# Designing a nanobody against Candida auris 6-O-methylguanine-DNA methyltransferase

A tryptophan in a helix is the landmark of this site on 6-O-methylguanine-DNA methyltransferase, a DNA repair enzyme from Candida auris. The site also includes a strand, loops and an alanine-rich helix. Our binder is a nanobody, and the best design at any point is called the parent sequence. All structures and binding effects here are computed estimates that experiments would have to confirm.

Target: MNSRLFYVHVPLPLGSALVVFDTEGTADKKGTVVYVAIGEWHSLVATMKRDFHKLGVCPRAKKLAGNRARASAVADIAAFLASPTEAHRQEISHKYLFGTKLQQRVWREIEAIPPGKSVTYTQLAARVGLGPLLARVVANAVGANRLAVVVPCHRVKRSDGGDGGFRWGLQIKRLLIEREKVLLREGETEKTKVEGEKT

Starting nanobody: QVQLQESGGGLVQAGGSLRLSCAASGRTFDILLMGWFRQAPGTEREFVAAIYWGYDISYYADSVKGRFTISIDKAKNTVYLQMNSLKPEDTAVYYCAANSIDSGSGEWDYWGQGTQVTVSS

The predicted pose of the binder on its target:
């Protein structure tokens, strides 16, 4: 179990990311993303160890040199975290190691929220077949997310317009939302430029 | 395991342009980021620009945004820094640096020897 899980540091403009890969069943031991956290590096390592301890495992900082498939997988998640476009997202293979069946269903619905859009906790409850009185159950699932940006829980907000919580802090939540707005404006500029060149 | 060699420094008039190059050799597929730093006499080394290896994703220090452009030629394993609208305060030794996927601490692991850029008024 432990030998198949490894973690890497991904530098970002807004701080550090810690990413854990699971090599089980992957070609060339490439790995599948199972955990993403954003923050200060030493705090991320400590938190990751506590989270995986609940699963009875300890991911390791393994030397990755000499494995082109792993280097490619790390580059792909780094690019996505630095620039979370749909094109970059399509390169990311991930799976859930954490959460109950209900929590994982909530996370799958969060993955369907497009960049630049948001959903309230009540709307999310309805999407998973729960009534509005169970919004707290859904809020707990959102807070249990272990896949920052990959499961875009920063796009979930309160019905009163407030931010709601975010596992990695409200400052990072706001930066992710602003980053998406910038990327959408750049995407519209590129689309207009390409159409103009055709004429 | 990665070697970096800068070139392209020199003397240039204020308002002019200069293009720095950094050739990477060795185990280059382990590189995650390439970057440029600079150090003027009596100052600490400061970040200038970085780019994710293999992707057109870059970021810049505020002092150089809009004037400097970092780019990659993957076929040549080379990173460029195009410096436009140069100012006397851009005078420094410019260093190429690389972050490897094996970097557990997140620090820049590899450094070139530096190339001098001098901007005269």
């Amino acid at each position: 179990m432990n030998s198949r899980l490894f973690y890497v540091h991904v530098p970002l403009p807004l701080g550090s990311a810690l990413v854990v890969f699971d090599t089980e069943g992957t070609a060339d031991k490439k790995g599948t993303v199972v955990y993403v956290a954003i923050g200060e590096w030493h705090s991320l390592v400590a938190t990751m160890k506590r989270d995986f301890h609940k699963l009875g495992v300890c991911p390791r900082a393994k030397k990755l040199a000499g494995n082109r498939a792993r280097a490619s997988a790390v580059a792909d998640i780094a690019a996505f975290l630095a620039s979370p476009t749909e094109a970059h997202r399509q390169e990311i293979s991930h799976k859930y190691l954490f959460g109950t069946k209900l929590q994982q269903r909530v996370w799958r619905e969060i993955e369907a929220i497009p960049p630049g859009k948001s959903v309230t906790y009540t709307q999310l409850a309805a999407r998973v077949g729960l009534g509005p009185l169970l919004a707290r159950v859904v809020a707990n699932a959102v807070g249990a997310n272990r896949l920052a940006v990959v499961v875009p829980c920063h796009r979930v907000k309160r019905s009163d317009g407030g931010d709601g919580g975010f596992r990695w802090g409200l400052q990072i939540k706001r930066l992710l939302i602003e980053r998406e707005k910038v990327l959408l404006r750049e995407g519209e500029t590129e689309k207009t430029k390409v159409e103009g060149e055709k004429t | 395991q990665v070697q970096l060699q800068e070139s392209g420094g020199g003397l240039v008039q204020a308002g002019g342009s200069l293009r720095l190059s950094c050739a990477a050799s060795g185990r280059t597929f382990d590189i995650l980021l390439m970057g440029w730093f600079r150090q003027a006499p009596g100052t600490e080394r400061e970040f200038v620009a970085a780019i994710y290896w293999g992707y057109d994703i870059s970021y810049y220090a505020d002092s150089v945004k809009g004037r400097f452009t970092i780019s990659i030629d993957k076929a040549k394993n080379t990173v460029y820094l195009q410096m436009n609208s140069l100012k006397p305060e851009d005078t420094a030794v410019y260093y190429c640096a690389a972050n490897s996927i094996d970097s557990g601490s997140g620090e820049w692991d590899y450094w070139g020897q530096g190339t001098q850029v001098t901007v005269s008024s």

Numbering runs sequentially along each chain, not by an antibody scheme. The landmark is target W41, which the binder's CDR3 loop reaches.

1. Introducing L32->D/S103->D is predicted to lower binding sharply. In the parent sequence, L32 in CDR1 rests against target V74 and A78, while S103 in CDR3 grazes target H9. The variant cannot be placed reliably, so its contacts are unknown. Burying a carboxylate against a nonpolar helix face would be costly, but either edit could be responsible.

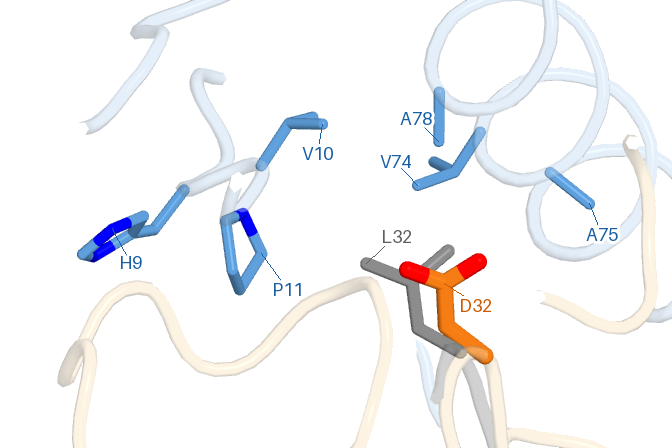
L32->D, laid onto the earlier design's pose near target V74 and A78, with the old side chain gray, the new one orange and target residues blue. Dashes in these pictures mark polar contacts in a single prediction; the text follows the consensus of the predictions, so the two can differ.

2. The predicted effect of Y55->K/G104->R on binding is negative. Y55 in CDR2 covers target A75, D76, A79 and H88 and hydrogen-bonds to D76. Lysine forms a salt bridge with D76 but otherwise keeps only A75. In CDR3, R104 retains a backbone hydrogen bond to target W41 and adds one to the backbone of target A61, while binder R27 loses target A65. The new polar contacts may not repay the lost ring.

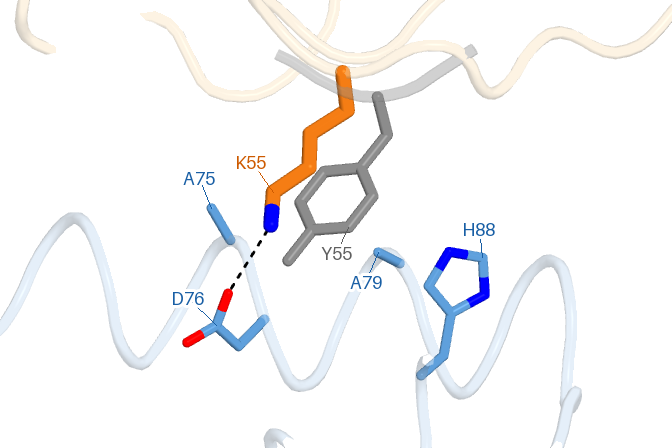
Y55->K beside target A75, D76, A79 and H88.

3. Compared with the parent sequence, the R27->V/G104->A variant is predicted to bind better. V27 in CDR1 gives up the arginine's contact with target A65. A104 trades the hydrogen bond to target W41 for contacts with target Y7 and A61. Binder Y59 and I101 gain target L12 and A75 respectively, and binder S103 forms a backbone-to-backbone hydrogen bond with target H9. Alanine, less flexible than glycine, may help seat the loop, though its share is not isolated. Both edits are carried forward.

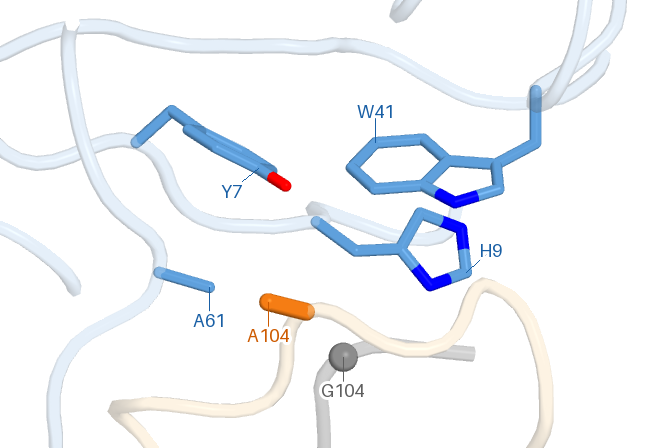
G104->A among target Y7, H9, W41 and A61.

4. L33->V/A104->G is predicted to be unfavorable for binding. Valine at CDR1 position 33 still meets target P11, as leucine does. G104, lacking the methyl group, only brushes target Y7, W41 and A61. Binder N99 gains a hydrogen bond to target H9, but binder I101 loses target A75. Looser CDR3 packing is a plausible cause, although the shorter valine may contribute.

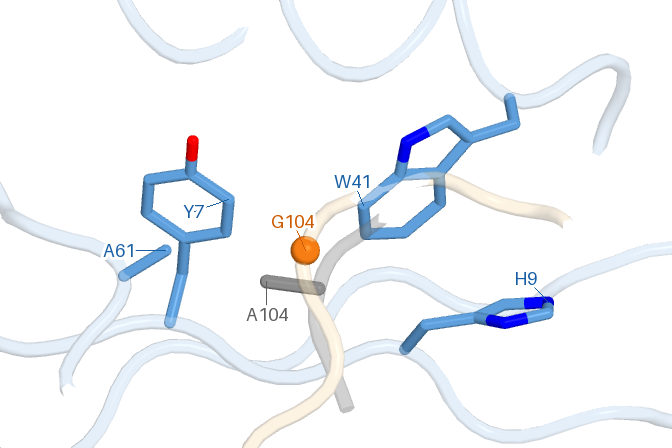
A104->G among target Y7, H9, W41 and A61.

5. Introduced into the parent sequence, N99->H/I101->L produces a predicted gain in binding. Both lie in CDR3. H99 keeps the asparagine's contact with target P11, and also lies against target H9 and hydrogen-bonds to its backbone. L101 retains target A71, V74 and A75 and adds L64. A polar ring seems to suit the strand and a leucine the nonpolar patch, and both are kept.

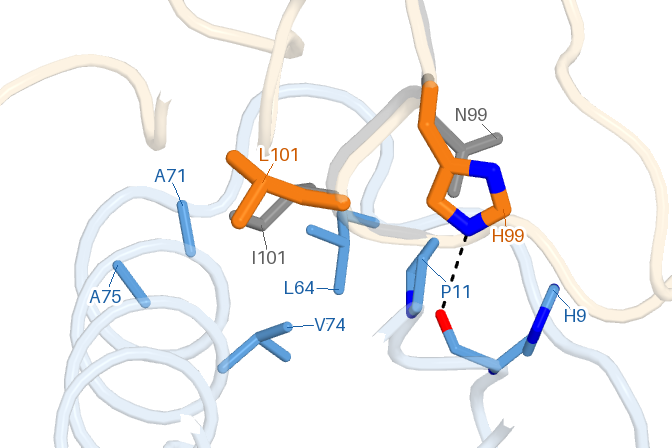
N99->H/I101->L with target H9, P11, L64, A71, V74 and A75.

6. Benchmarked against the parent sequence, the S100->D/A104->G variant ranks lower for predicted binding. Neither serine nor aspartate at CDR3 position 100 holds a lasting target contact. In the current parent sequence, A104 touches target Y7 and its backbone bonds to target W41; glycine keeps only that bond. Binder S105 gains a backbone hydrogen bond to target H9. Losing the methyl group again looks costly, but the added charge may matter too.

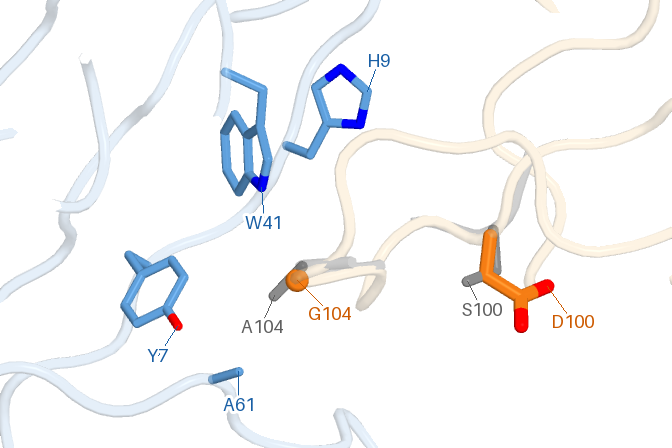
S100->D/A104->G, with target Y7, H9, W41 and A61.

7. Introducing S103->T/A104->Q is expected to lower binding greatly. Q104 keeps the bond to target W41, hydrogen-bonds to target Y7 and reaches target A61. However, T103 loses the backbone pairing with target H9, and binder L101 loses target A75. Extra bulk at either position may shift the loop, so added contacts in one place need not help overall.

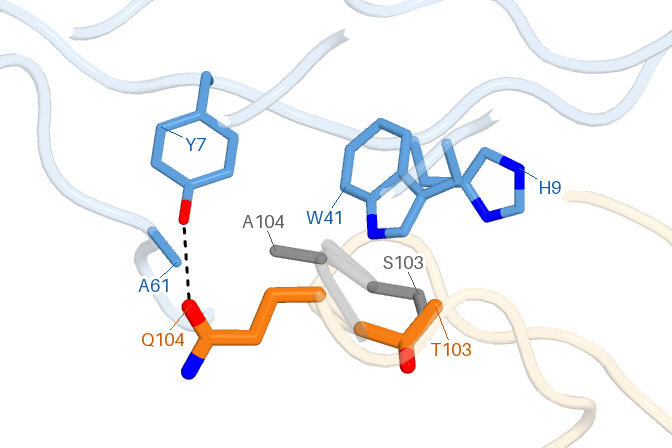
S103->T/A104->Q near target Y7, H9, W41 and A61.

8. The computed effect of L33->D/A104->V on binding is strongly negative. V104 preserves the alanine's contacts and adds target A61, whereas D33 nearly lets go of target P11. Binder L32 gains P11 but loses target V10 and A78, and binder Y59 loses target L12. Aspartate is a poor partner for a proline ring and may disturb the surrounding packing, though valine cannot be cleared.

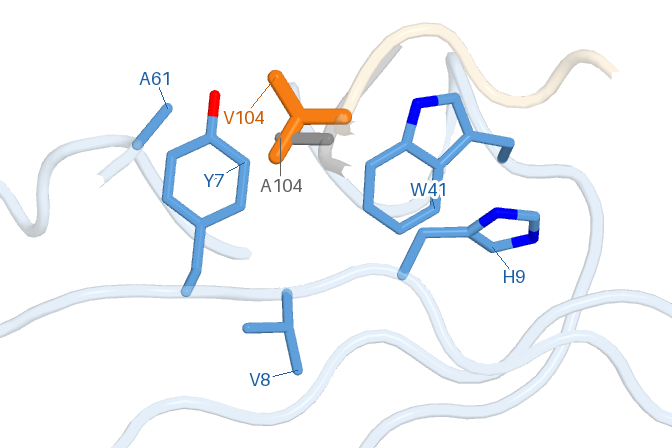
A104->V beside target Y7, V8, H9, W41 and A61.

9. Set against the parent sequence, the Y59->S/S103->R variant is predicted to bind far worse. Y59 in CDR2 normally covers target L12 and P13, and binder S103 pairs with target H9. No dependable binding arrangement emerges for the variant. Removing the ring or crowding the strand with arginine could each explain this.

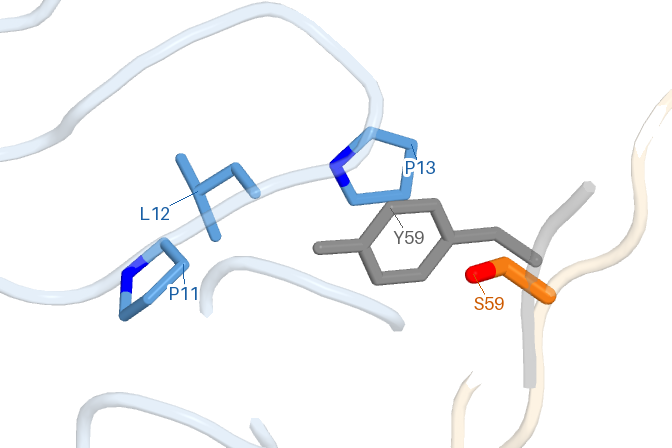
Y59->S near target P11, L12 and P13.

10. F29->K/A104->L is predicted to be highly unfavorable for binding. F29 in CDR1 contacts target G66; lysine merely grazes target R68, a like charge. L104 spreads over target Y7, V8, W41 and A61, yet binder S103 loses its bond to target H9, and binder L32 and L101 lose target V10 and A75 respectively. The leucine may displace its neighbors, and the lysine may add repulsion.

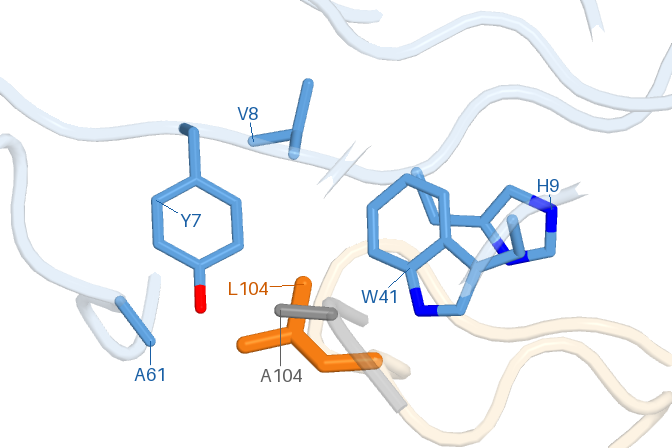
A104->L beside target Y7, V8, H9, W41 and A61.

11. In the parent sequence, S103->G/A104->G produces a large predicted loss in binding. G103 no longer holds target H9, and G104 only skims target W41 and A61. Binder L32 gains target V74, but binder L101 and D102 lose target A75 and L64 respectively. Consecutive glycines probably leave CDR3 too flexible to hold its backbone bonds.

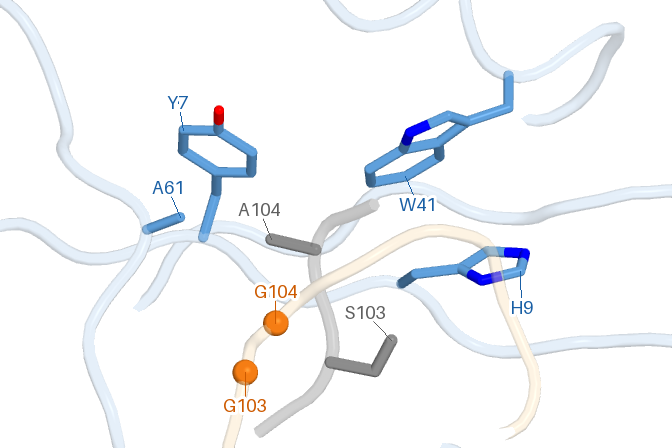
S103->G/A104->G near target Y7, H9, W41 and A61.

12. The S103->L/A104->Y variant ranks far below the parent sequence for predicted binding. Y104 keeps the bond to target W41, contacts target Y7, V8, A61 and K62, and hydrogen-bonds to the K62 backbone. Yet both L103 and binder H99 lose their hydrogen bonds to target H9, and binder L32 and L101 lose target A78 and A75 respectively. The bulky pair seems to pry the loop off the strand.

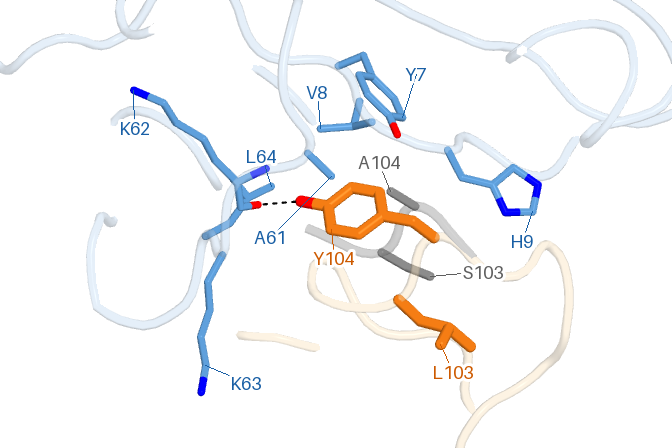
S103->L/A104->Y with target Y7, V8, H9, A61 and K62.

13. Introducing L101->F/G106->A is predicted to raise binding. F101 keeps target L64, A71 and V74, exchanging A75 for A65 and R70. In CDR3, A106 rests on target W41, which glycine hardly reaches. Binder D30 gains a hydrogen bond to the target G66 backbone, and binder L32 gains target V74 and A75, though binder D102 loses side-by-side contact with target L64. Both edits plausibly fill spare nonpolar space, and both are carried forward.

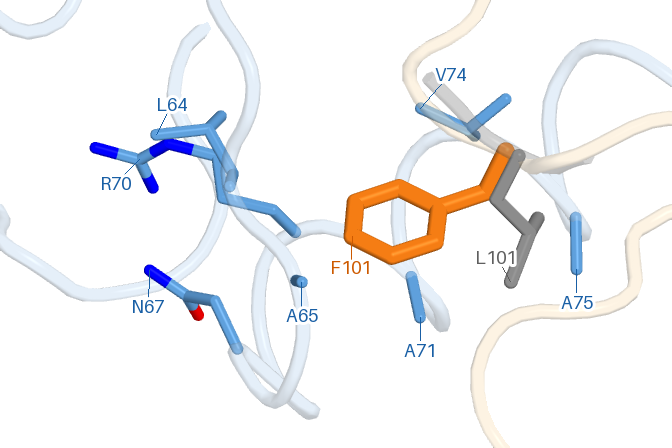
L101->F among target L64, A65, R70, A71, V74 and A75.

14. The modelled effect of L32->I/Y55->R on binding is strongly negative. Binder L32 spans target V10, V74, A75 and A78; isoleucine keeps only V74. R55 forms a salt bridge with target D76 and keeps A79, but leaves A75 and H88. Binder I57 picks up target H88, while the binder's hydrogen bonds from D30 and S103 disappear, along with its F101 contact to target R70. Shape probably matters at 32, and a salt bridge again seems a poor substitute for tyrosine.

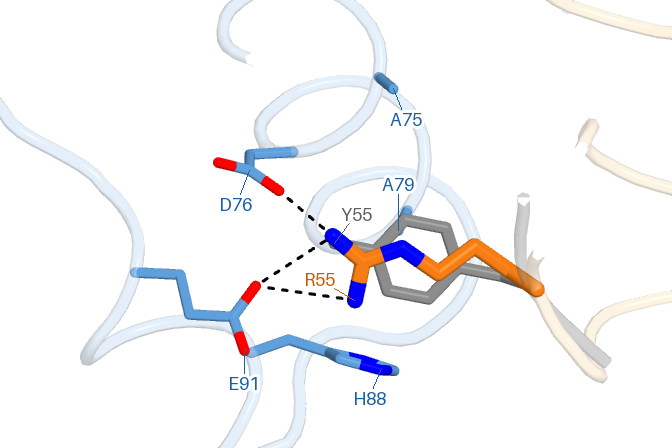
Y55->R beside target A75, D76, A79 and H88.

15. Relative to the parent sequence, the Y59->Q/W108->S variant is predicted to bind worse. Q59 keeps target P13 but loses L12. W108 in CDR3 touches target P11, and serine makes no lasting contact. Binder L32 and L33 also lose target V10 and P11 respectively. The two aromatic rings likely support a shared nonpolar cluster.

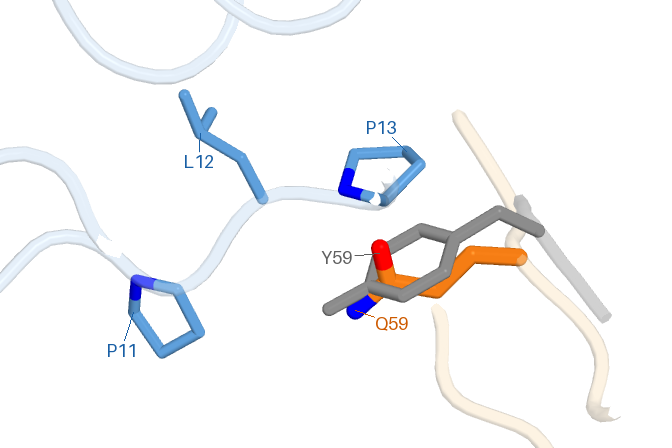
Y59->Q near target P11, L12 and P13.

The best design overall is variant 13, which carries R27->V/N99->H/I101->F/G104->A/G106->A. It is predicted to bind far better than the starting nanobody, with a confidently modelled interface.

Final nanobody: QVQLQESGGGLVQAGGSLRLSCAASGVTFDILLMGWFRQAPGTEREFVAAIYWGYDISYYADSVKGRFTISIDKAKNTVYLQMNSLKPEDTAVYYCAAHSFDSASAEWDYWGQGTQVTVSS

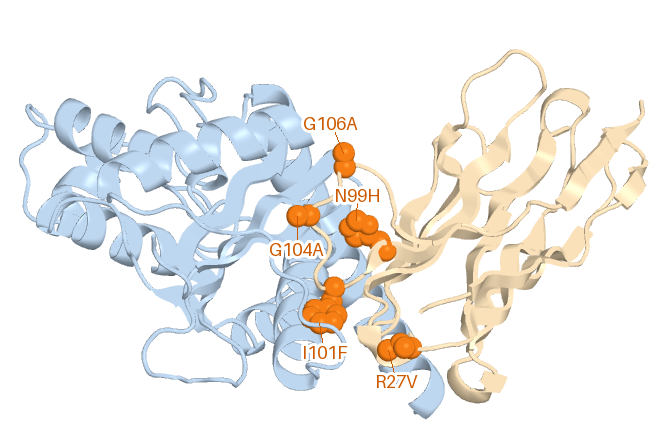
The final complex, with the target pale blue, the binder pale orange and side chains that differ from the start as orange spheres.

What does this target want? Since every variant pairs two edits, preferences at single positions remain inferences. The predictions favor nonpolar coverage of the target helix from A71 to A79, with binder leucine at 32, phenylalanine at 101 and tyrosine at 55, which also bonds to target D76. Around target P11, L12 and P13, they favor binder L33, Y59 and W108, alongside the untested Y52.

In CDR3, they favor histidine at 99 and serine at 103 to hydrogen-bond with the target H9 backbone, and alanines at 104 and 106 beside target Y7 and W41. Binder D102, never edited, bonds to the target loop from K63 to A65. The predictions argue against aspartate at binder 32 or 33, trading interface aromatics for charged or small polar residues, replacing S103, and making position 104 either larger or smaller than alanine.